# Mutating a minibinder against an archaeal riboflavin kinase

The target is an archaeal riboflavin kinase, an enzyme that phosphorylates riboflavin to make flavin mononucleotide. The site examined here consists mostly of loops, with small contributions from helices and a strand, and mixes charged and nonpolar side chains.

Target sequence: MMVRIRGKVFSGKGEGKHYLKKSEYREFFSELLGGSVYPGTLNLRLAQKWGELKNWSSYKPKSYGKIFYKLGKLHQRDLSIPIVLVRPVLTDYEEKIIEVVARQHLKKELNLHDGDVVTIE

Starting binder, a helical protein of 89 residues: MKFTEEEREEMISILRKMYDKAEEKFPKFDEFYEANKDKYTDEDIEKYAGDNPKDVENLKKLFKFIEMLKNAKTDEDKHELLAKLRAAQ

Here is the predicted structure of the unmutated complex.
């Protein structure tokens, strides 16, 4: 059973590069999730540093940088949505910040706003 | 002076190239990096990198740049780091 962690939704700076603009990443995540992914990420500030999570998988596309990822679920109210937690090998973001990839537009599907809390597993 | 998104991309790209070279060279580098990126000593790097002085020097350089990245708070800090990265290429 995976550990459940609370995460607080925040909007990125709007200036960051999203992995999903690059087809190699988008195709990889779509295969993992069994269908076309929404071309955007949900940003979370976790209650714990992501470095304390164990058993990350890695993916290195031919043209772009390596990322670490974990398959999981995002829980909000009665919904449970399959997700991929994503972080690059190197980043200038805090270690509590993680990006979430899903097939759904999570903010829209869950009516999320900055500051809202979700649970990841 | 404002640190631009283009400068950020260049800064991160240089660091990732250095990381990739280390990953190709050293066994289980992802594990070593994750265990030591927040706190390390020269001895930690020397024991891991082995007896080749150039390998030790390159790995120490990478970890110093990673430390600077984490400590860079202002646009000026980031410009200084980018300048050092450009010079090290």
């Amino acid at each position: 059973m995976m550990v459940r962690i609370r995460g607080k939704v925040f909007s990125g700076k709007g200036e960051g590069k999203h992995y999903l603009k690059k087809s190699e990443y988008r195709e990889f995540f779509s295969e993992l999730l069994g269908g076309s992914v929404y071309p955007g990420t949900l940003n979370l500030r976790l209650a714990q540093k992501w470095g304390e999570l164990k058993n990350w998988s890695s993916y290195k596309p031919k043209s772009y940088g390596k990322i670490f990822y974990k398959l999981g679920k995002l829980h909000q109210r009665d919904l449970s949505i399959p997700i991929v937690l994503v972080r690059p090998v190197l980043t200038d973001y805090e270690e509590k910040i993680i990006e979430v990839v899903a097939r759904q537009h999570l903010k829209k599907e869950l009516n999320l706003h900055d500051g809202d809390v979700v649970t990841i597993e | 002076m404002k640190f631009t998104e283009e400068e950020r991309e260049e800064m991160i790209s240089i660091l990732r190239k250095m990381y990739d070279k280390a990953e190709e060279k050293f066994p289980k580098f992802d594990e070593f990096y994750e265990a030591n990126k927040d706190k390390y000593t020269d001895e930690d790097i020397e024991k891991y990198a082995g007896d080749n002085p150039k390998d030790v020097e390159n790995l120490k350089k990478l970890f110093k740049f990673i430390e600077m990245l984490k400590n860079a708070k202002t646009d000026e800090d980031k410009h200084e780091l980018l300048a050092k990265l450009r010079a090290a290429q």

Every structure and outcome below is a model's prediction, and none is an experimental measurement. The starting design, which the model cannot place on the target with confidence, is the initial running best. Mutations are always in the binder, and target residues are labelled as such.

## 1. Positions 5, 16 and 37

Glu5 to Gln, Arg16 to Tyr and Lys37 to Trp together leave predicted binding unchanged. Tyr16, in helix 1, lies against target Gly65, Lys66, Val89 and Leu90, hydrogen bonding to the backbone of the last three. The loop residue Trp37 meets target Trp50 and Glu95, while Gln5 finds no lasting partner. These contacts bring no net gain, and the mutations are dropped.

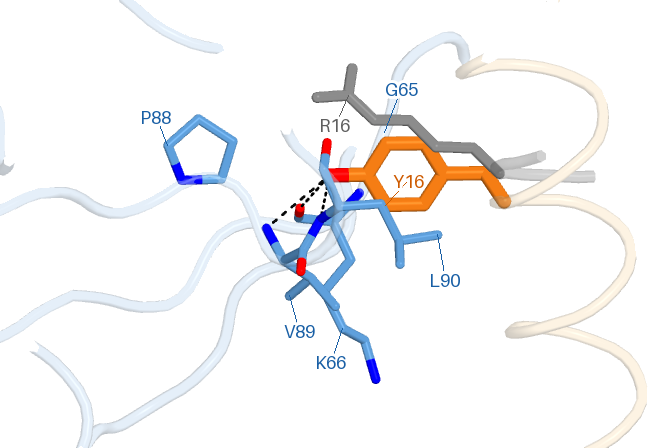
Arg16 to Tyr near target Gly65, Lys66, Val89 and Leu90, with the old side chain in gray, the new one in orange and target residues in blue. Dashes in these pictures mark polar contacts in a single prediction; the description keeps to bonds found in a majority of the models.

## 2. Position 16

Arg16 to Glu is predicted to improve binding. The binder now has a defined position, with Glu16 resting against target Gly65 and Leu90. The site is rich in lysines, so replacing a positive charge with a negative one plausibly helps. This mutant becomes the running best.

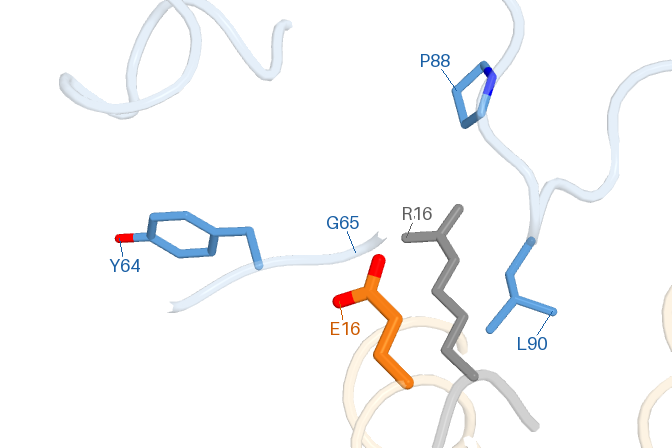
Arg16 to Glu beside target Tyr64, Gly65, Pro88 and Leu90.

## 3. Positions 16, 20 and 30

With Glu16 to Ser, Asp20 to Glu and Asp30 to Glu, the mutant ranks worse. In the running best, Glu16 contacts target Gly65 and Leu90, Asp20 grazes target Lys60, and Asp30 in helix 2 forms a salt bridge with target Lys66. The mutant has no reliable placement, and the loss cannot be assigned to any one mutation.

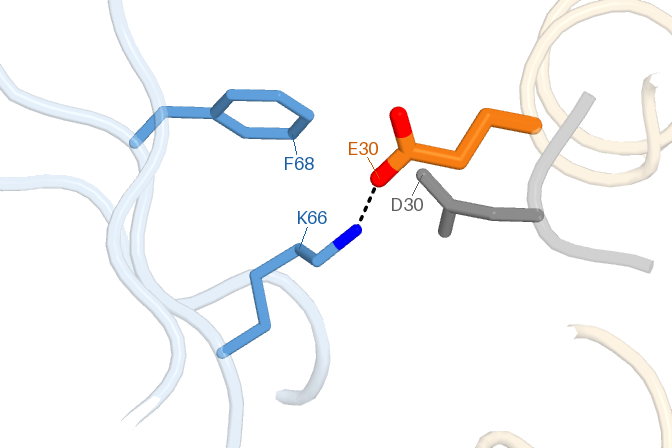
Asp30 to Glu near target Lys66 and Phe68.

## 4. Position 78

Lys78 to Trp, in helix 5, reduces predicted binding. A salt bridge with target Asp92 gives way to glancing contact with target Lys13 and Asp92. Arg8 also loses contact with target Asp92, and Leu69 with target Leu90. These losses appear to outweigh a new hydrogen bond from Glu16 to the target Gly65 backbone and new contact between Tyr33 and target Val89.

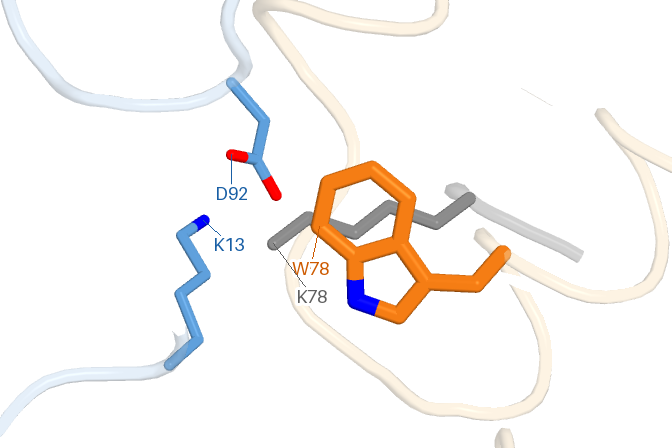
Lys78 to Trp near target Lys13 and Asp92.

## 5. Position 34

Glu34 to Ala makes the design less likely to bind, by the model. Glu34, in helix 2, lies against target Phe68, and without it the binder's placement becomes uncertain. Alanine is probably too short to reach the ring.

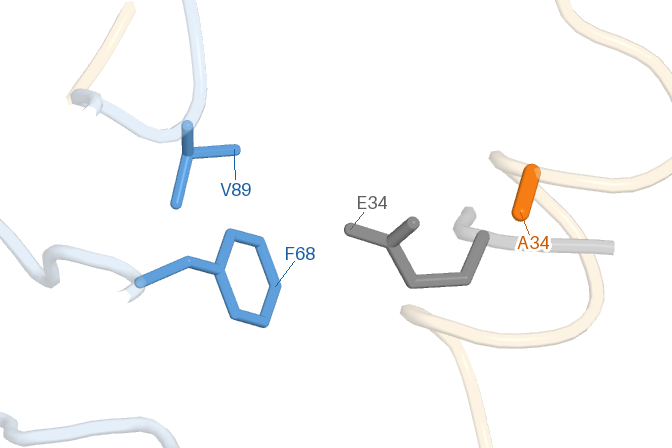
Glu34 to Ala near target Phe68 and Val89.

## 6. Position 16

Glu16 to Asp is predicted to impair binding. The charge is retained, yet the model no longer settles on a binding arrangement. Aspartate is shorter by a methylene and less favorable in helices, so contact with target Gly65 and Leu90 may require length as well as a suitable charge.

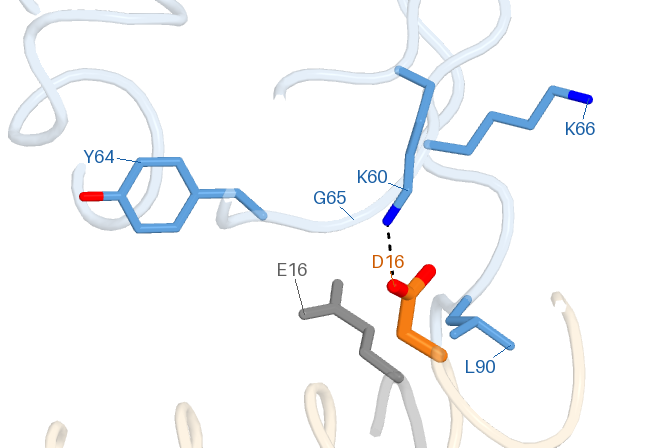
Glu16 to Asp among target Lys60, Tyr64, Gly65, Lys66 and Leu90.

## 7. Position 19

The Tyr19 to Ile mutant ranks far worse. Tyr19, in helix 1, only brushes target Leu90, but its replacement leaves the binder without a dependable position. So light a contact does not explain so large a loss.

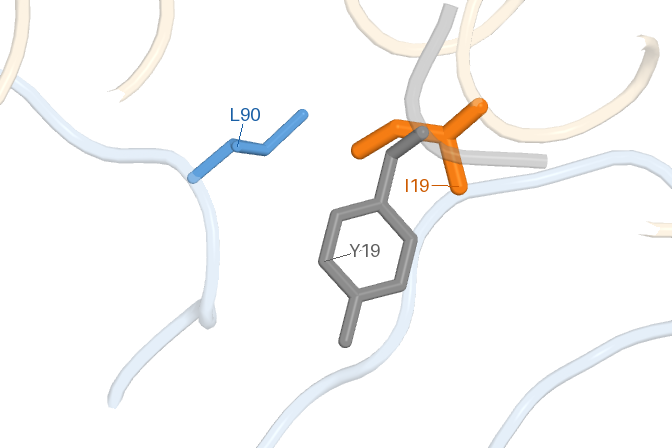
Tyr19 to Ile near target Leu90.

## 8. Position 23

Glu23 to Ile leaves predicted binding about where it was. Neither side chain at this helix 1 position holds a persistent contact with the target, although the binder moves on the surface. The mutation is not kept.

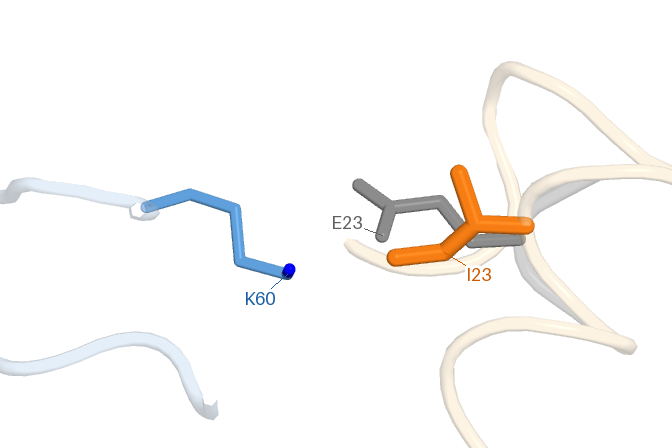
Glu23 to Ile near target Lys60.

## 9. Position 69

Leu69 to Met, in helix 4, makes no clear difference to predicted binding. Methionine keeps leucine's contacts with target Thr91 and Asp92 but leaves target Leu90. Glu9 gains a hydrogen bond to target His18, and Glu16 one to the target Gly65 backbone, while Arg8 and Lys78 both disengage from target Asp92. The changes seem to cancel, and Leu69 stays.

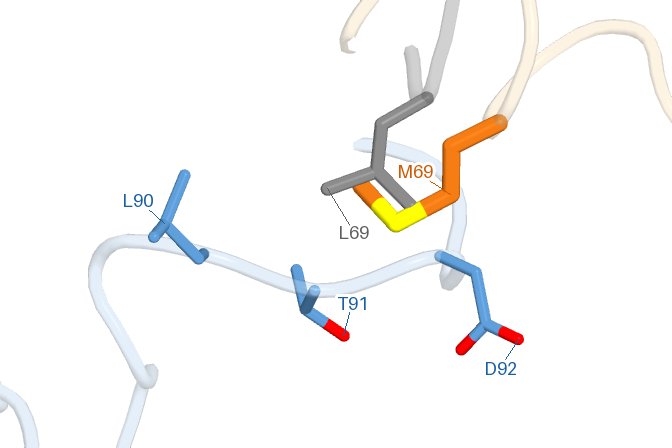
Leu69 to Met beside target Leu90, Thr91 and Asp92.

## 10. Position 30

Predicted binding is greatly reduced by Asp30 to Lys. Aspartate pairs with target Lys66, whereas the lysine mutant cannot be placed reliably. Repulsion between the positive side chains is a likely cause.

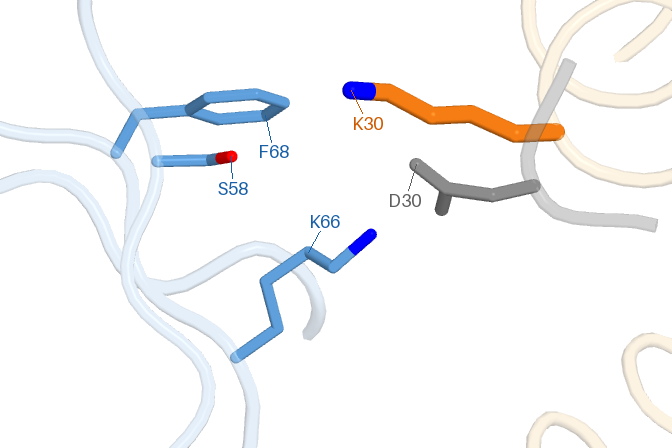
Asp30 to Lys near target Ser58, Lys66 and Phe68.

## 11. Position 5

After Glu5 to Tyr, the design ranks level with the running best. Glutamate at this helix 1 position skims target Gly14 and Lys17, while tyrosine lies against target Glu15 and His18. Leu69 meanwhile loses contact with target Leu90, perhaps offsetting the added surface. Glu5 is retained.

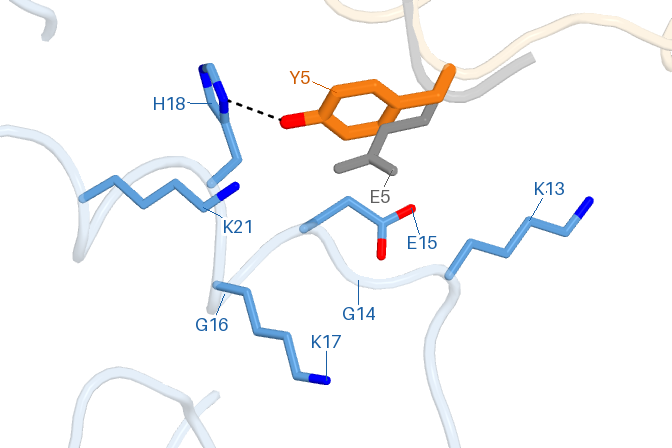
Glu5 to Tyr beside target Gly14, Glu15, Lys17 and His18.

## 12. Position 19

Tyr19 to Leu is predicted to impair binding severely. As with isoleucine, the faint contact with target Leu90 gives way to an uncertain placement. Leucine suits helices well, so the shared problem may be the missing ring or hydroxyl, though the contacts do not show why.

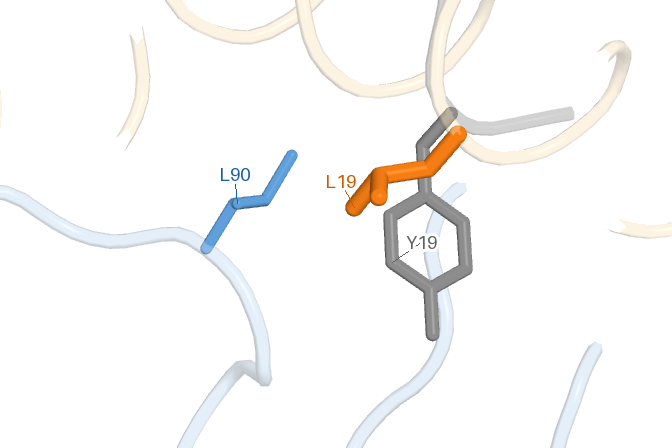
Tyr19 to Leu near target Leu90.

## 13. Positions 12, 30 and 34

Ile12 to Trp, Asp30 to Ser and Glu34 to Ala together make the design far more likely to bind, by the model. Where Ile12 in helix 1 only grazes target Leu90 and Thr91, tryptophan presses against both and against target Lys17. Ser30 keeps just a light contact with target Lys66 in place of the salt bridge, and Ala34 lets go of target Phe68.

The binder also repositions. Glu5 meets target His18 and forms a salt bridge with target Lys21, Arg8 leaves target Asp92 to hydrogen bond with the target Gly14 backbone, and Ile66 loses target Leu90. The broad indole ring is a plausible source of the gain, but its effect is not isolated. All three mutations pass into the running best.

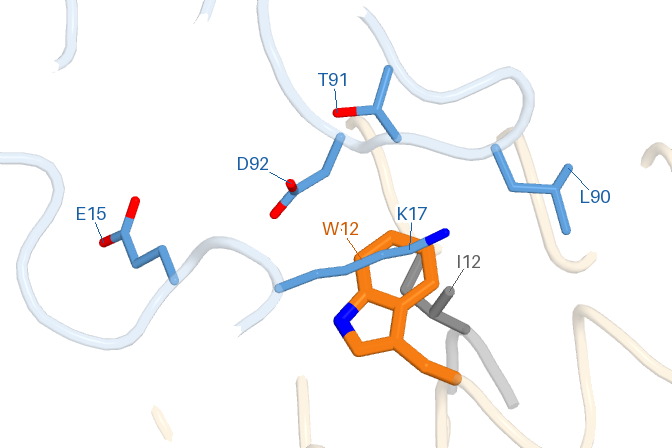
Ile12 to Trp among target Glu15, Lys17, Leu90, Thr91 and Asp92.

## 14. Position 8

Arg8 to Lys sharply reduces predicted binding. Arginine, in helix 1, lies along target Gly14 and Glu15 and hydrogen bonds to the glycine backbone, whereas lysine scarcely reaches target Glu15 and His18. The salt bridge between Glu5 and target Lys21 also disappears, although Glu16 gains contact with target Leu90. Since the charge is conserved, the reach and hydrogen bonding of the guanidinium group probably matter.

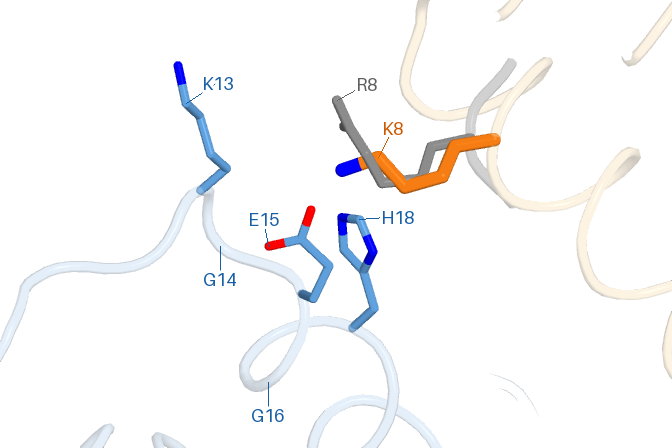
Arg8 to Lys near target Gly14, Glu15 and His18.

## 15. Position 12

With Trp12 to Arg, the mutant ranks far worse. The contacts with target Lys17, Leu90 and Thr91 are replaced by no dependable arrangement at all. Arginine lacks the broad aromatic face and would put positive charge near target Lys17, either of which could account for the loss.

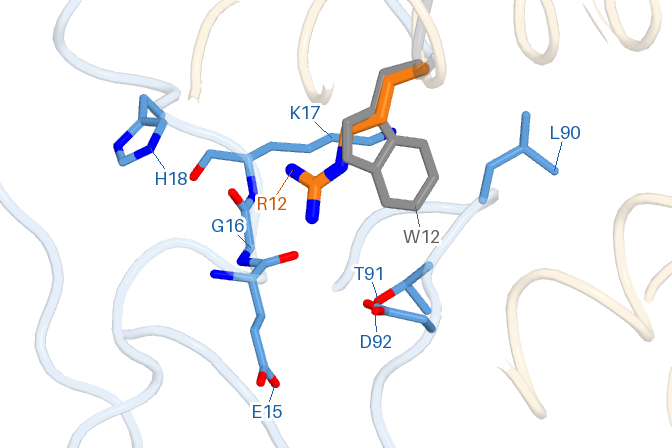
Trp12 to Arg, laid onto the earlier design's pose, near target Lys17, Leu90 and Thr91.

## 16. Position 34

Ala34 to Glu improves predicted binding. Alanine has no stable partner, while the restored glutamate again lies against target Phe68, although Lys37 loses its salt bridge with target Glu95. This agrees with mutant 5 and suggests that mutant 13 gains despite its alanine. The mutation is kept.

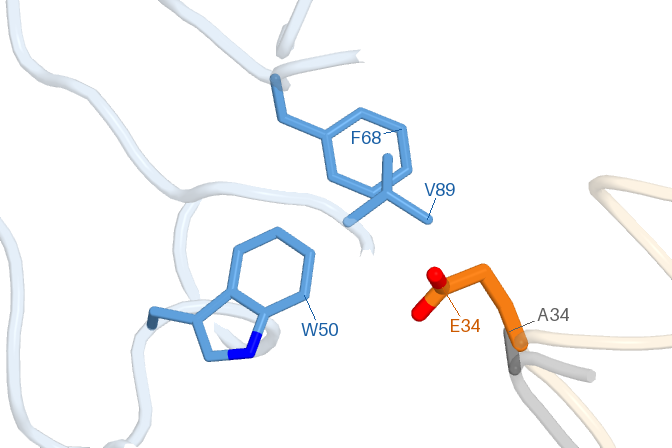
Ala34 to Glu near target Trp50, Phe68 and Val89.

## The best design

Mutant 16 is the best overall and ranks far better than the start, with a confidently predicted interface. Its net mutations are Ile12 to Trp, Arg16 to Glu and Asp30 to Ser.

Final sequence: MKFTEEEREEMWSILEKMYDKAEEKFPKFSEFYEANKDKYTDEDIEKYAGDNPKDVENLKKLFKFIEMLKNAKTDEDKHELLAKLRAAQ

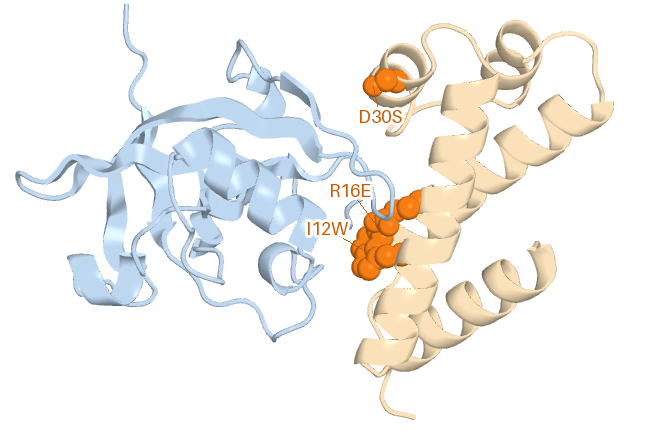
The whole final complex, with the target in pale blue, the binder in pale orange and side chains that differ from the start as orange spheres.

## What this target wants from a binder

The predictions favor nonpolar contact around target Val89, Leu90 and Thr91, led by helix 1. Trp12 covers target Lys17, Leu90 and Thr91, while Tyr19 and Tyr33 meet target Val89 and Leu90. Ile66 adds contact with target Leu90, and Leu69 with target Asp92.

Acidic side chains complement the surrounding target lysines. In the final model, Glu5 pairs with target Lys21, Glu9 with target Lys22, Glu16 with target Lys17, Asp20 with target Lys60, and Glu23 with target Lys66. Several of these pairs appear only late and are not tested in this arrangement. Arg8 hydrogen bonds to the backbone of target Glu15, and Lys78 forms a salt bridge with the same residue. Asp38 sits near the like charge of target Glu95, a possible weakness that remains untested.

Above all, the predictions favor large aromatic residues at binder positions 12 and 19, arginine at 8, and the full length of glutamate at 16, against target Gly65, and at 34, against target Phe68. They disfavor positive charge at 12, 16 and 30, isoleucine or leucine at 19, and tryptophan at 78. Even conservative replacements, such as lysine at 8 or aspartate at 16, are predicted to weaken binding.